Researcher: Start with the surface the binder covers. What is it like?

Modeller: It is strongly basic. Lysines and an arginine crowd around a few greasy side chains, on strands, helices and the loops between them. The target is the ribonuclease P protein component from Aquificota, the protein partner of an RNA enzyme that trims precursor tRNAs.

Researcher: Here are the sequences, numbered straight along each chain rather than by an antibody scheme. The binder is a nanobody.
Target: METLKGKEIKNILSQPLPKVKTKTFIAIFKGNNLGFPRFAFIVSKKLSKKAVERNRAKRLLKEAIRKEYQFFENLSFDIVFIGRKFILNSKLQDVLKDIETFLKTLREKDEKIFNKSD
Starting binder: EVQLQASGGGLVQPGGSLRLSCAASGIISSIEEMSWYRQAPGKQREVVATIDNGGITEYQDSVEGRFTISRDMAKNTVYLQMNSLKPEDTAVYFCNADPRWGGDYNYWGQGTQVTVSS

The predicted pose of the binder on its target:
Amino acid sequence: METLKGKEIKNILSQPLPKVKTKTFIAIFKGNNLGFPRFAFIVSKKLSKKAVERNRAKRLLKEAIRKEYQFFENLSFDIVFIGRKFILNSKLQDVLKDIETFLKTLREKDEKIFNKSD
Amino acid sequence: EVQLQASGGGLVQPGGSLRLSCAASGIISSIEEMSWYRQAPGKQREVVATIDNGGITEYQDSVEGRFTISRDMAKNTVYLQMNSLKPEDTAVYFCNADPRWGGDYNYWGQGTQVTVSS
């Protein structure tokens, strides 16, 4: 799975880009024309000052994306995932449900991009 | 430069109700999300309810159906209506304002004690 770099992340966060809010995360996304996705995962200290909690939240996001990667692998999007407050008390299944919601929403908003064939 | 003042805590019997208030100095409409957190004795602080600038609400599973978060834009105030209170709802309740998704900073109010005991 390809990752975004710090400058690329800042660039995405500074733009008025489309967002999808779920209970456990917010996803900000931008077309990239690469034929594959790139990801970033942000869990801010404002959510928890405990590094162990932030690292667990980041692992949940990464694992959920890894498990569902087959639905992302051909998408031409740079996607920044931002952990929400509820992720600190969530299980992997909660995050997976929210990934499914994100994919459905992304498909509905950009149907033409998802269906690159005619 | 949002300052938050929480109030409305108290002692109540099981099954009772309380309404917490969080008055903000500053413009609540520039805040992407307002939240209530609670911290029980010996436990980690946890998010209870959130409301965003579009009025969308989300709740911790254990309080859904019993608690209602709301906001009054004219008074710069966020409320938590707590119904069907249980002893396990006993905690110090804090309000929180998040100005921007993915940012490094949010604002905290002082806590207000809620005690549910027979």

Modeller: Every structure and every ranking we discuss comes from a prediction model; nothing has been tested at the bench. In the starting model, the binder's acids face the target's bases: E33 pairs with R84 and K85, D52 with K21, E58 with R84, D61 with K23, and D98 with K46 and K85. Binder residues Y37 and V47 lie against K85, and V47 also reaches F86.

Researcher: The first step makes four swaps: G54D, I56T and T57I in CDR2, and P99G in CDR3. In the starting design only I56 comes near the target, lightly touching K21. What happens?

Modeller: The calculation disfavors the set, so the starting design stays the working design. The model reaches no placement it trusts, so there are no new contacts to read. The old contacts don't explain the drop, and the four swaps can't be separated.

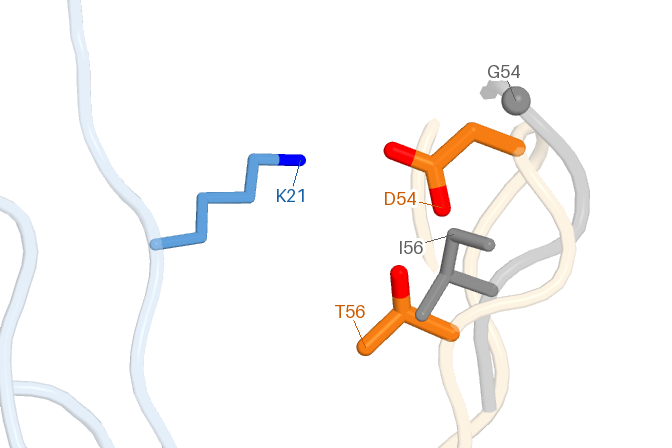
The swaps G54D and I56T, drawn with target residue K21; the old side chains are gray, the new ones orange and the target blue. The close-ups each come from a single predicted structure, whose polar contacts are dashed; the text follows the consensus of the predictions, so the two can differ.

Researcher: Next is T50V, alone, in CDR2. T50 hydrogen-bonds to the target's R84 and rests against F86.

Modeller: It ranks level with the working design, which is kept unchanged. V50 still lies against F86 but loses the bond to R84, while the binder's S35 gains a hydrogen bond to K85. Plausibly, valine's greasy contact with F86 makes up for the lost polar one.

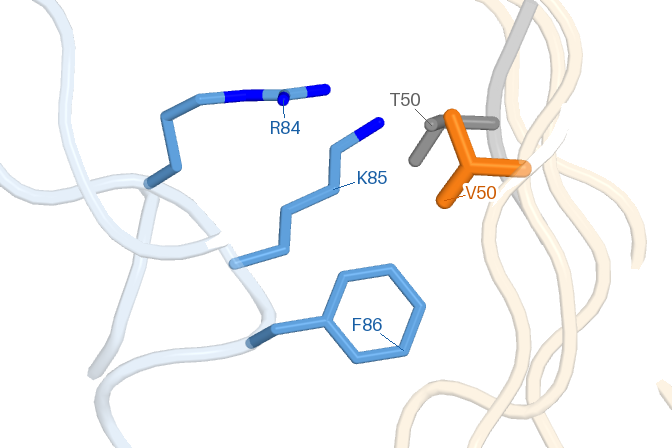
The swap T50V beside target residues R84, K85 and F86.

Researcher: Now N96F, at the start of CDR3. N96 makes only slight contact with the target's K85.

Modeller: This one ranks far lower and is dropped. The predicted complex is no longer reliable, so F96 can't be assigned any contacts. Phenylalanine is much bulkier than asparagine, and crowding is a reasonable guess, though the slight original contact doesn't account for so large a loss.

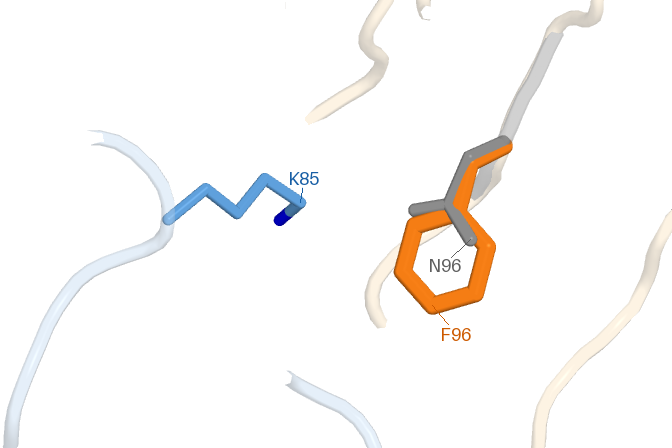
The swap N96F, laid onto the earlier design's pose, near target residue K85.

Researcher: G103L sits further along CDR3. The backbone of G103 hydrogen-bonds to S44 and K46 on the target.

Modeller: The calculation disfavors it, and G103 stays. No dependable pose comes back for L103. Leucine adds a side chain where there was none, which may disturb a stretch of backbone that sits right at the interface.

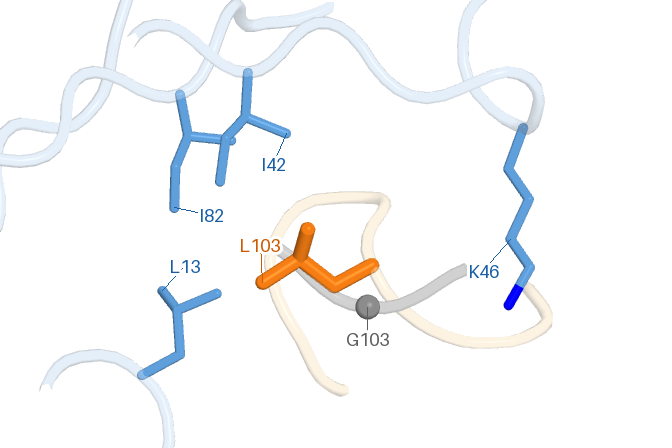
The swap G103L, with target residues L13, I42, K46 and I82.

Researcher: D52S, in CDR2, takes away an acid. D52 forms a salt bridge with the target's K21.

Modeller: It falls far below the working design, so D52 remains. The model can't place the variant with confidence. Serine has no charge to offer a lysine, which probably matters on so basic a surface.

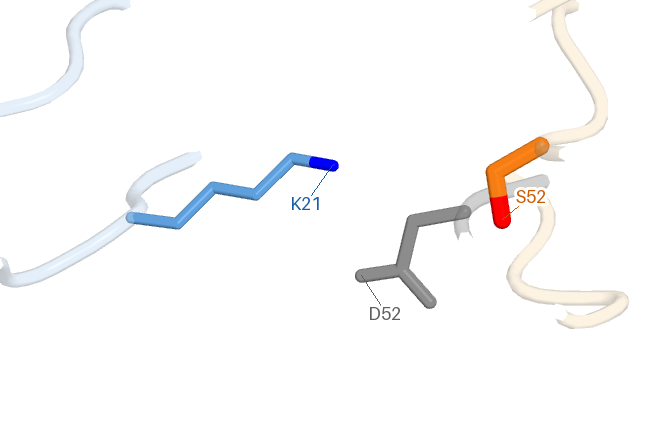
The swap D52S opposite target residue K21.

Researcher: The next step combines S35H, D52G, I56L and E58H. S35 sits against K85, D52 pairs with K21, and I56 grazes K21. E58 lies along K23 and F86 and forms a salt bridge with R84.

Modeller: Together they rank far lower, and none is kept. Again there is no trustworthy arrangement to inspect. The set removes two acids, D52 and E58, from a basic patch. That likely hurts, but the share of each swap is unknown.

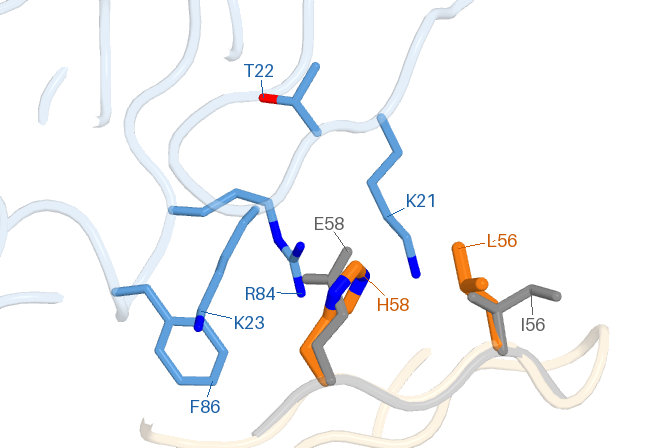
The swaps I56L and E58H, laid onto the earlier design's pose, with target residues K21, T22, K23, R84 and F86.

Researcher: Now E58W with Y105D. E58 has the contacts just described, including its salt bridge with R84, and Y105 in CDR3 only brushes K46.

Modeller: The pair is strongly favored by the calculation, and both swaps enter the working design. W58 lies across K21, T22, K23, R84 and F86, a wider footprint than E58 had. D105 still only brushes K46, while neighboring D104 gains a hydrogen bond to S44. A large aromatic can cover both F86 and the greasy stems of the basic side chains, which may outweigh the lost charge pair. This step alone can't divide the credit between the two swaps.

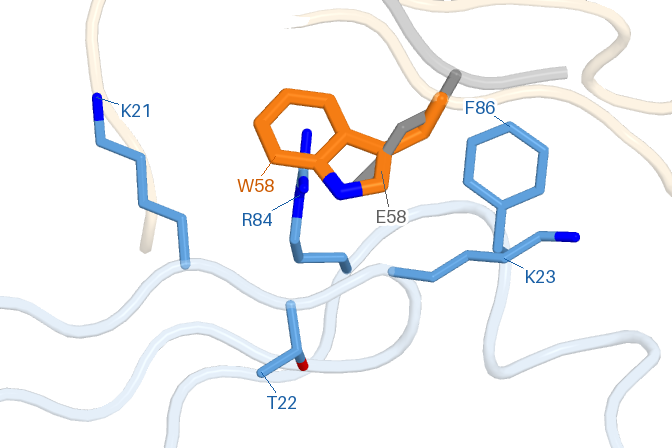
The swap E58W among target residues K21, T22, K23, R84 and F86.

Researcher: Working from that design, the next step is S35P, N53D, W58E and D104N. S35 rests on K85, N53 lightly touches K21, W58 covers its five-residue patch, and D104 hydrogen-bonds to S44.

Modeller: The group ranks far lower, and the working design keeps all four original residues. The model offers no firm pose. Losing the broad aromatic contact at 58 is a likely contributor, but three other changes came with it.

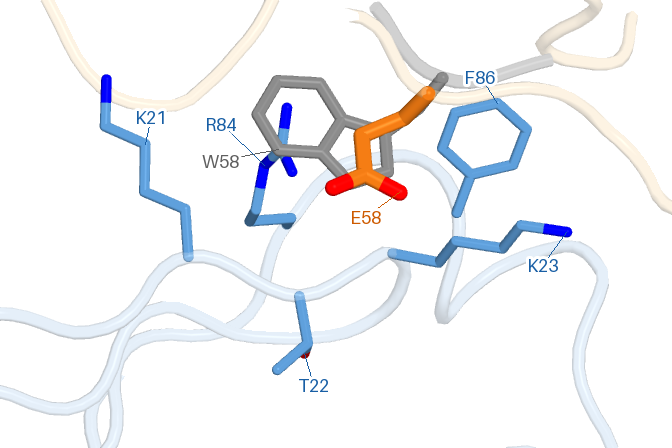
The swap W58E, with target residues K21, T22, K23, R84 and F86.

Researcher: N106W is a single swap near the end of CDR3, where N106 lies against K46.

Modeller: The ranking hardly moves, so N106 stays for now. W106 does spread over K46, L47 and K85. Around it, E32 pairs with K19, and S35 and N96 hydrogen-bond to K85. But D98 loses its salt bridge with K85, and both G103 and D104 lose their bonds to S44. The gains and losses seem to cancel.

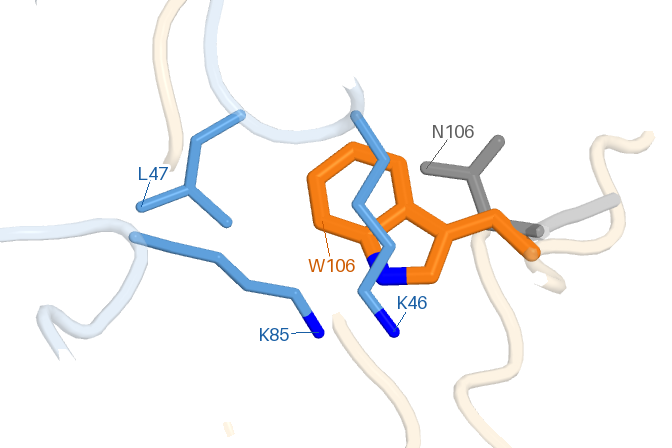
The swap N106W beside target residues K46, L47 and K85.

Researcher: W58P tests position 58 by itself. W58 spans K21, T22, K23, R84 and F86.

Modeller: It ranks lower, and W58 is retained. P58 reaches only K23 and F86. D52 picks up a salt bridge with R84, but that doesn't rescue the design. Proline is smaller and has no aromatic ring, so it probably covers too little.

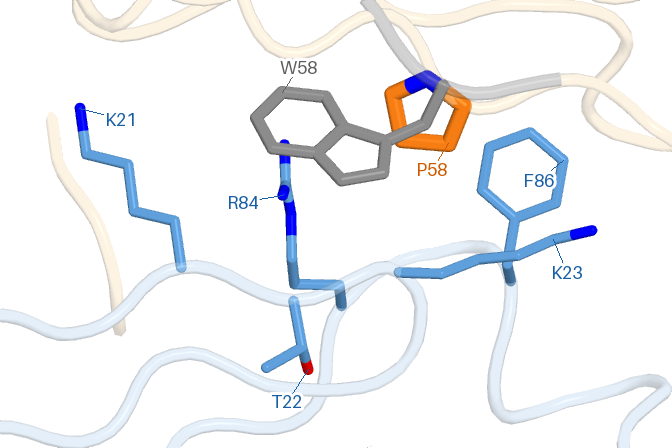
The swap W58P, with target residues K21, T22, K23, R84 and F86.

Researcher: E33L, in CDR1, is also alone. E33 forms salt bridges with R84 and K85.

Modeller: The loss is large, and E33 stays. No reliable pose emerges. Leucine can't answer two positive charges, which is the simplest explanation.

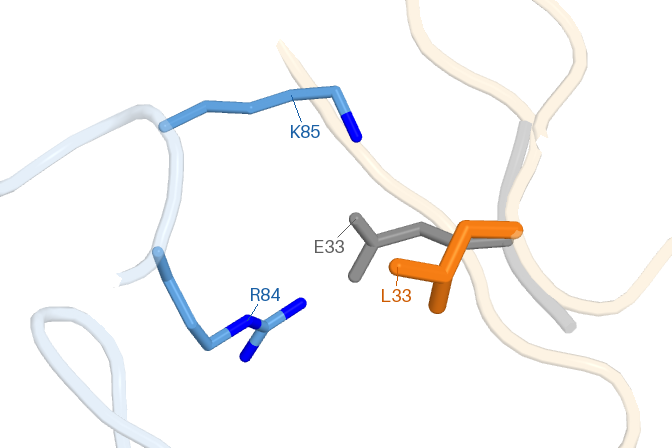
The swap E33L, laid onto the earlier design's pose, near target residues R84 and K85.

Researcher: Four swaps follow: S30R and E32D in CDR1, T50V in CDR2 and N106W in CDR3. In the working design S30 and E32 have no lasting contact, T50 lies against F86, and N106 lies against K46.

Modeller: This combination ranks higher, and all four swaps are carried forward. D32 now pairs with K21, V50 keeps F86, and W106 covers K46, L47 and K85. R30 touches nothing steadily. E33 adds a salt bridge with K21, while S35 and N96 gain hydrogen bonds to K85. In exchange, S35 no longer packs against K85, D98 loses its salt bridge there, and the backbone of R100 lets go of K46. T50V and N106W each ranked about level when tried alone on earlier designs, so the gain may depend on the combination. Nothing here isolates its source.

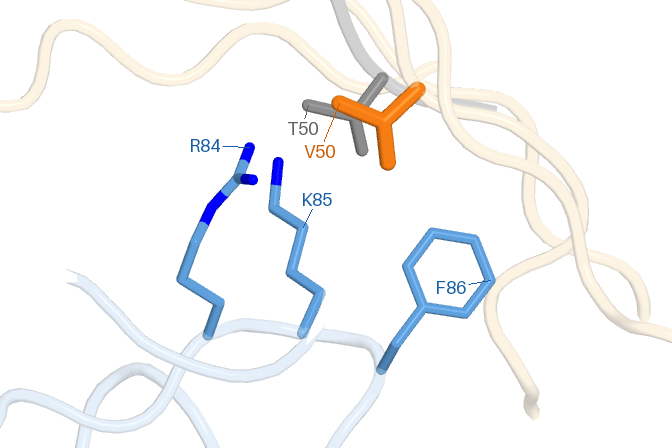
The swap T50V in its new setting, with target residues R84, K85 and F86.

Researcher: Next come S35Y and W58E. S35 now hydrogen-bonds to K85, and W58 still covers K21, T22, K23, R84 and F86.

Modeller: The calculation strongly disfavors the pair, and neither is adopted. There is no confident placement to describe. Shrinking the contact at 58 fits the loss, yet the much bulkier side chain at 35 could be to blame as well.

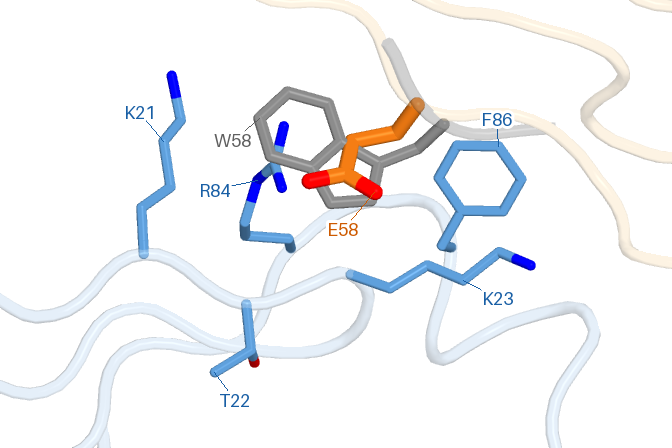
The swap W58E in the updated design, with target residues K21, T22, K23, R84 and F86.

Researcher: Then V50T, N53S, W58K and W106D. V50 sits on F86, N53 has no steady contact, W58 has its usual five partners, and W106 covers K46, L47 and K85.

Modeller: The result is far worse, and the working design is unchanged. The predicted pose can't be relied on. K58 would bring a positive charge to a positive patch, a poor match in principle, but the four effects are tangled together.

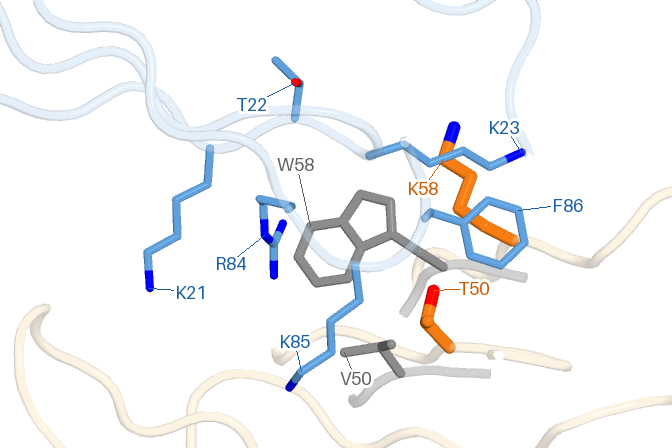
The swaps V50T and W58K, with target residues K21, T22, K23, R84, K85 and F86.

Researcher: W58N changes that tryptophan alone, with the same five partners at stake.

Modeller: It drops far down the ranking, so W58 stays. This time the model does show contacts: N58 lies against K23 and F86 and hydrogen-bonds to R84. One polar bond seems a poor trade for the broad aromatic surface.

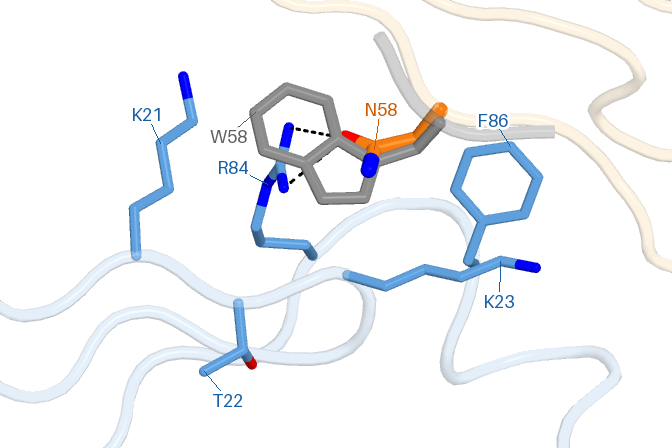
The swap W58N among target residues K21, T22, K23, R84 and F86.

Researcher: Now D32L, S35T, R100Y and W101S. D32 pairs with K21, and S35 hydrogen-bonds to K85. R100 sits near K21 with the same charge, and W101 has no steady contact.

Modeller: The set ranks far lower and is set aside. T35 keeps the bond to K85 and also packs on it, but L32, Y100 and S101 hold nothing steadily. E33 loses its salt bridge with K21, and Y37 comes away from K85. Losing the acid at 32 may be part of the cause; the rest can't be untangled.

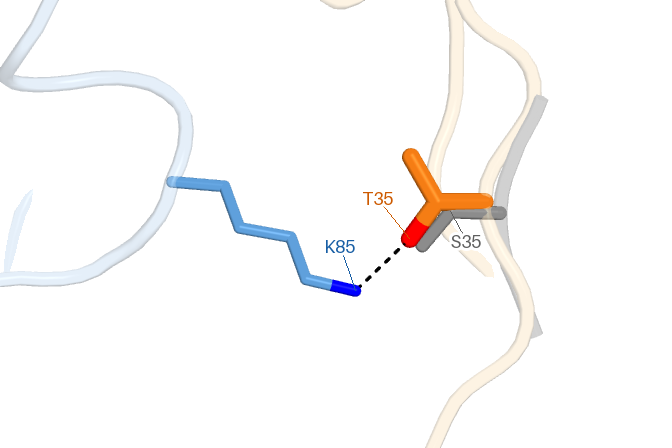
The swap S35T beside target residue K85.

Researcher: D32S, D52Y, N96D and W106Y come next. D32 and D52 both pair with K21, N96 hydrogen-bonds to K85, and W106 covers K46, L47 and K85.

Modeller: Another large fall, and all four are rejected. The model settles on no credible pose. Two acids facing K21 disappear at once, which probably costs more than the new acid at 96 returns, though that is only an inference.

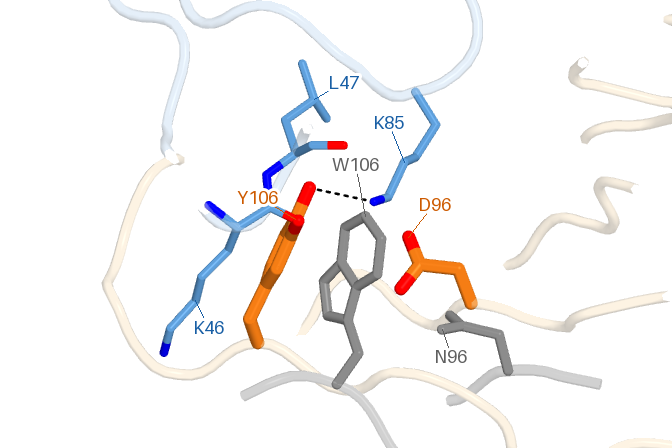
The swaps N96D and W106Y, with target residues K46, L47 and K85.

Researcher: R100G is a single swap in CDR3. R100 lies near K21, positive beside positive.

Modeller: It ranks higher, and G100 joins the working design. The backbone of G100 hydrogen-bonds to K46, D98 regains its salt bridge with K85, and W101 now packs on L13 and I42. The hydrogen bonds from S35 and N96 to K85 are lost. Removing a positive charge from a basic surface likely helps.

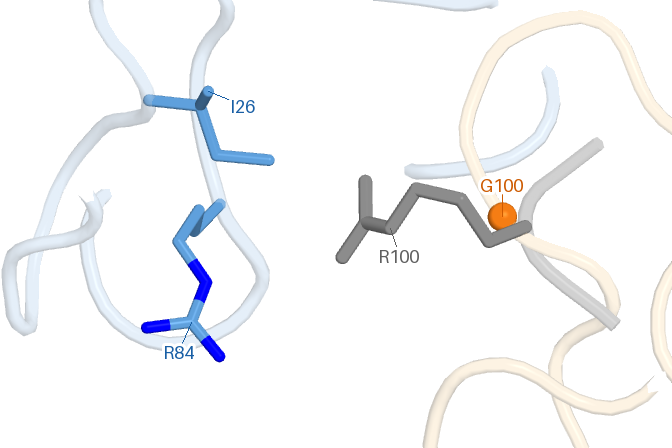
The swap R100G, with target residues I26 and R84.

Researcher: And D52E with D98Y? D52 pairs with K21, while D98 packs on K85 and forms a salt bridge with it.

Modeller: The pair ranks far lower, so both aspartates stay. No trusted pose results. D98Y removes an acid beside a lysine, a likely cost. E52 keeps its charge but is longer, and its own effect can't be told apart.

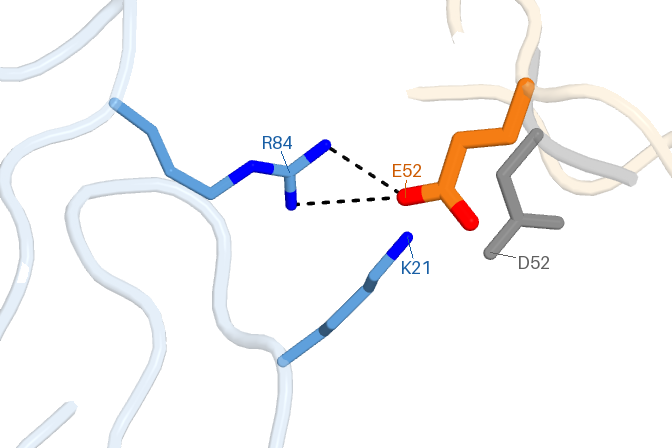
The swap D52E near target residues K21 and R84.

Researcher: That is the last swap. Which design comes out on top?

Modeller: The working design after R100G. It carries S30R, E32D, T50V, E58W, R100G, Y105D and N106W, and it ranks far above the start in the calculation.
Final binder: EVQLQASGGGLVQPGGSLRLSCAASGIISRIDEMSWYRQAPGKQREVVAVIDNGGITWYQDSVEGRFTISRDMAKNTVYLQMNSLKPEDTAVYFCNADPGWGGDDWYWGQGTQVTVSS

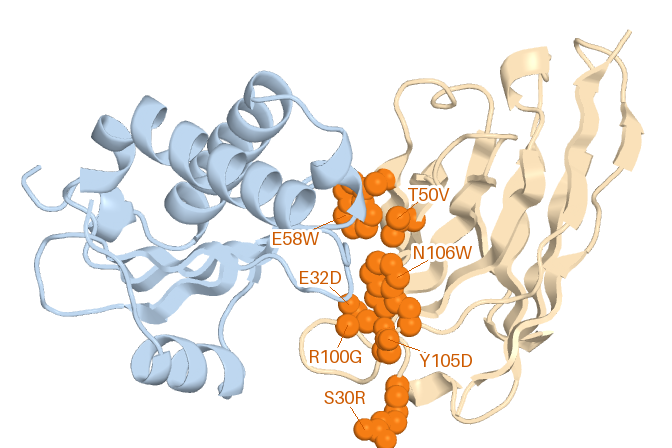
The whole final complex, with the target in pale blue, the binder in pale orange and the side chains that differ from the start as orange spheres.

Researcher: So what does this target want from a binder?

Modeller: The predictions favor a broad aromatic at 58, lying over K21, T22, K23, R84 and F86. Proline and asparagine each ranked lower there on their own, and glutamate, histidine and lysine appeared only in groups that lost.

Researcher: And the charges?

Modeller: Keep acids facing the bases. E33 and D52 have the clearest support, since E33L and D52S each fell far alone. D32 and D98 also make salt bridges in the final model, but they were replaced only alongside other swaps. Avoid adding positive charge near the lysines: R100G improved the ranking, although R30, which touches nothing, rode along in a favorable group.

Researcher: What about the rest of CDR3, and position 50?

Modeller: Glycine suits 100 and 103, where the backbone bonds to K46. W101 reaches L13, I42, S44 and I82 in the final model, so a large greasy side chain looks useful there, though it was never tested alone. W106 offers broad contact with K46, L47 and K85, but its benefit appeared only in combination. At 50, a small side chain against F86 is enough, with valine and threonine about equal when compared directly. Avoid bulk at 96 and 103, where N96F and G103L both lost. Position 35 remains unresolved, because its swaps always came with others.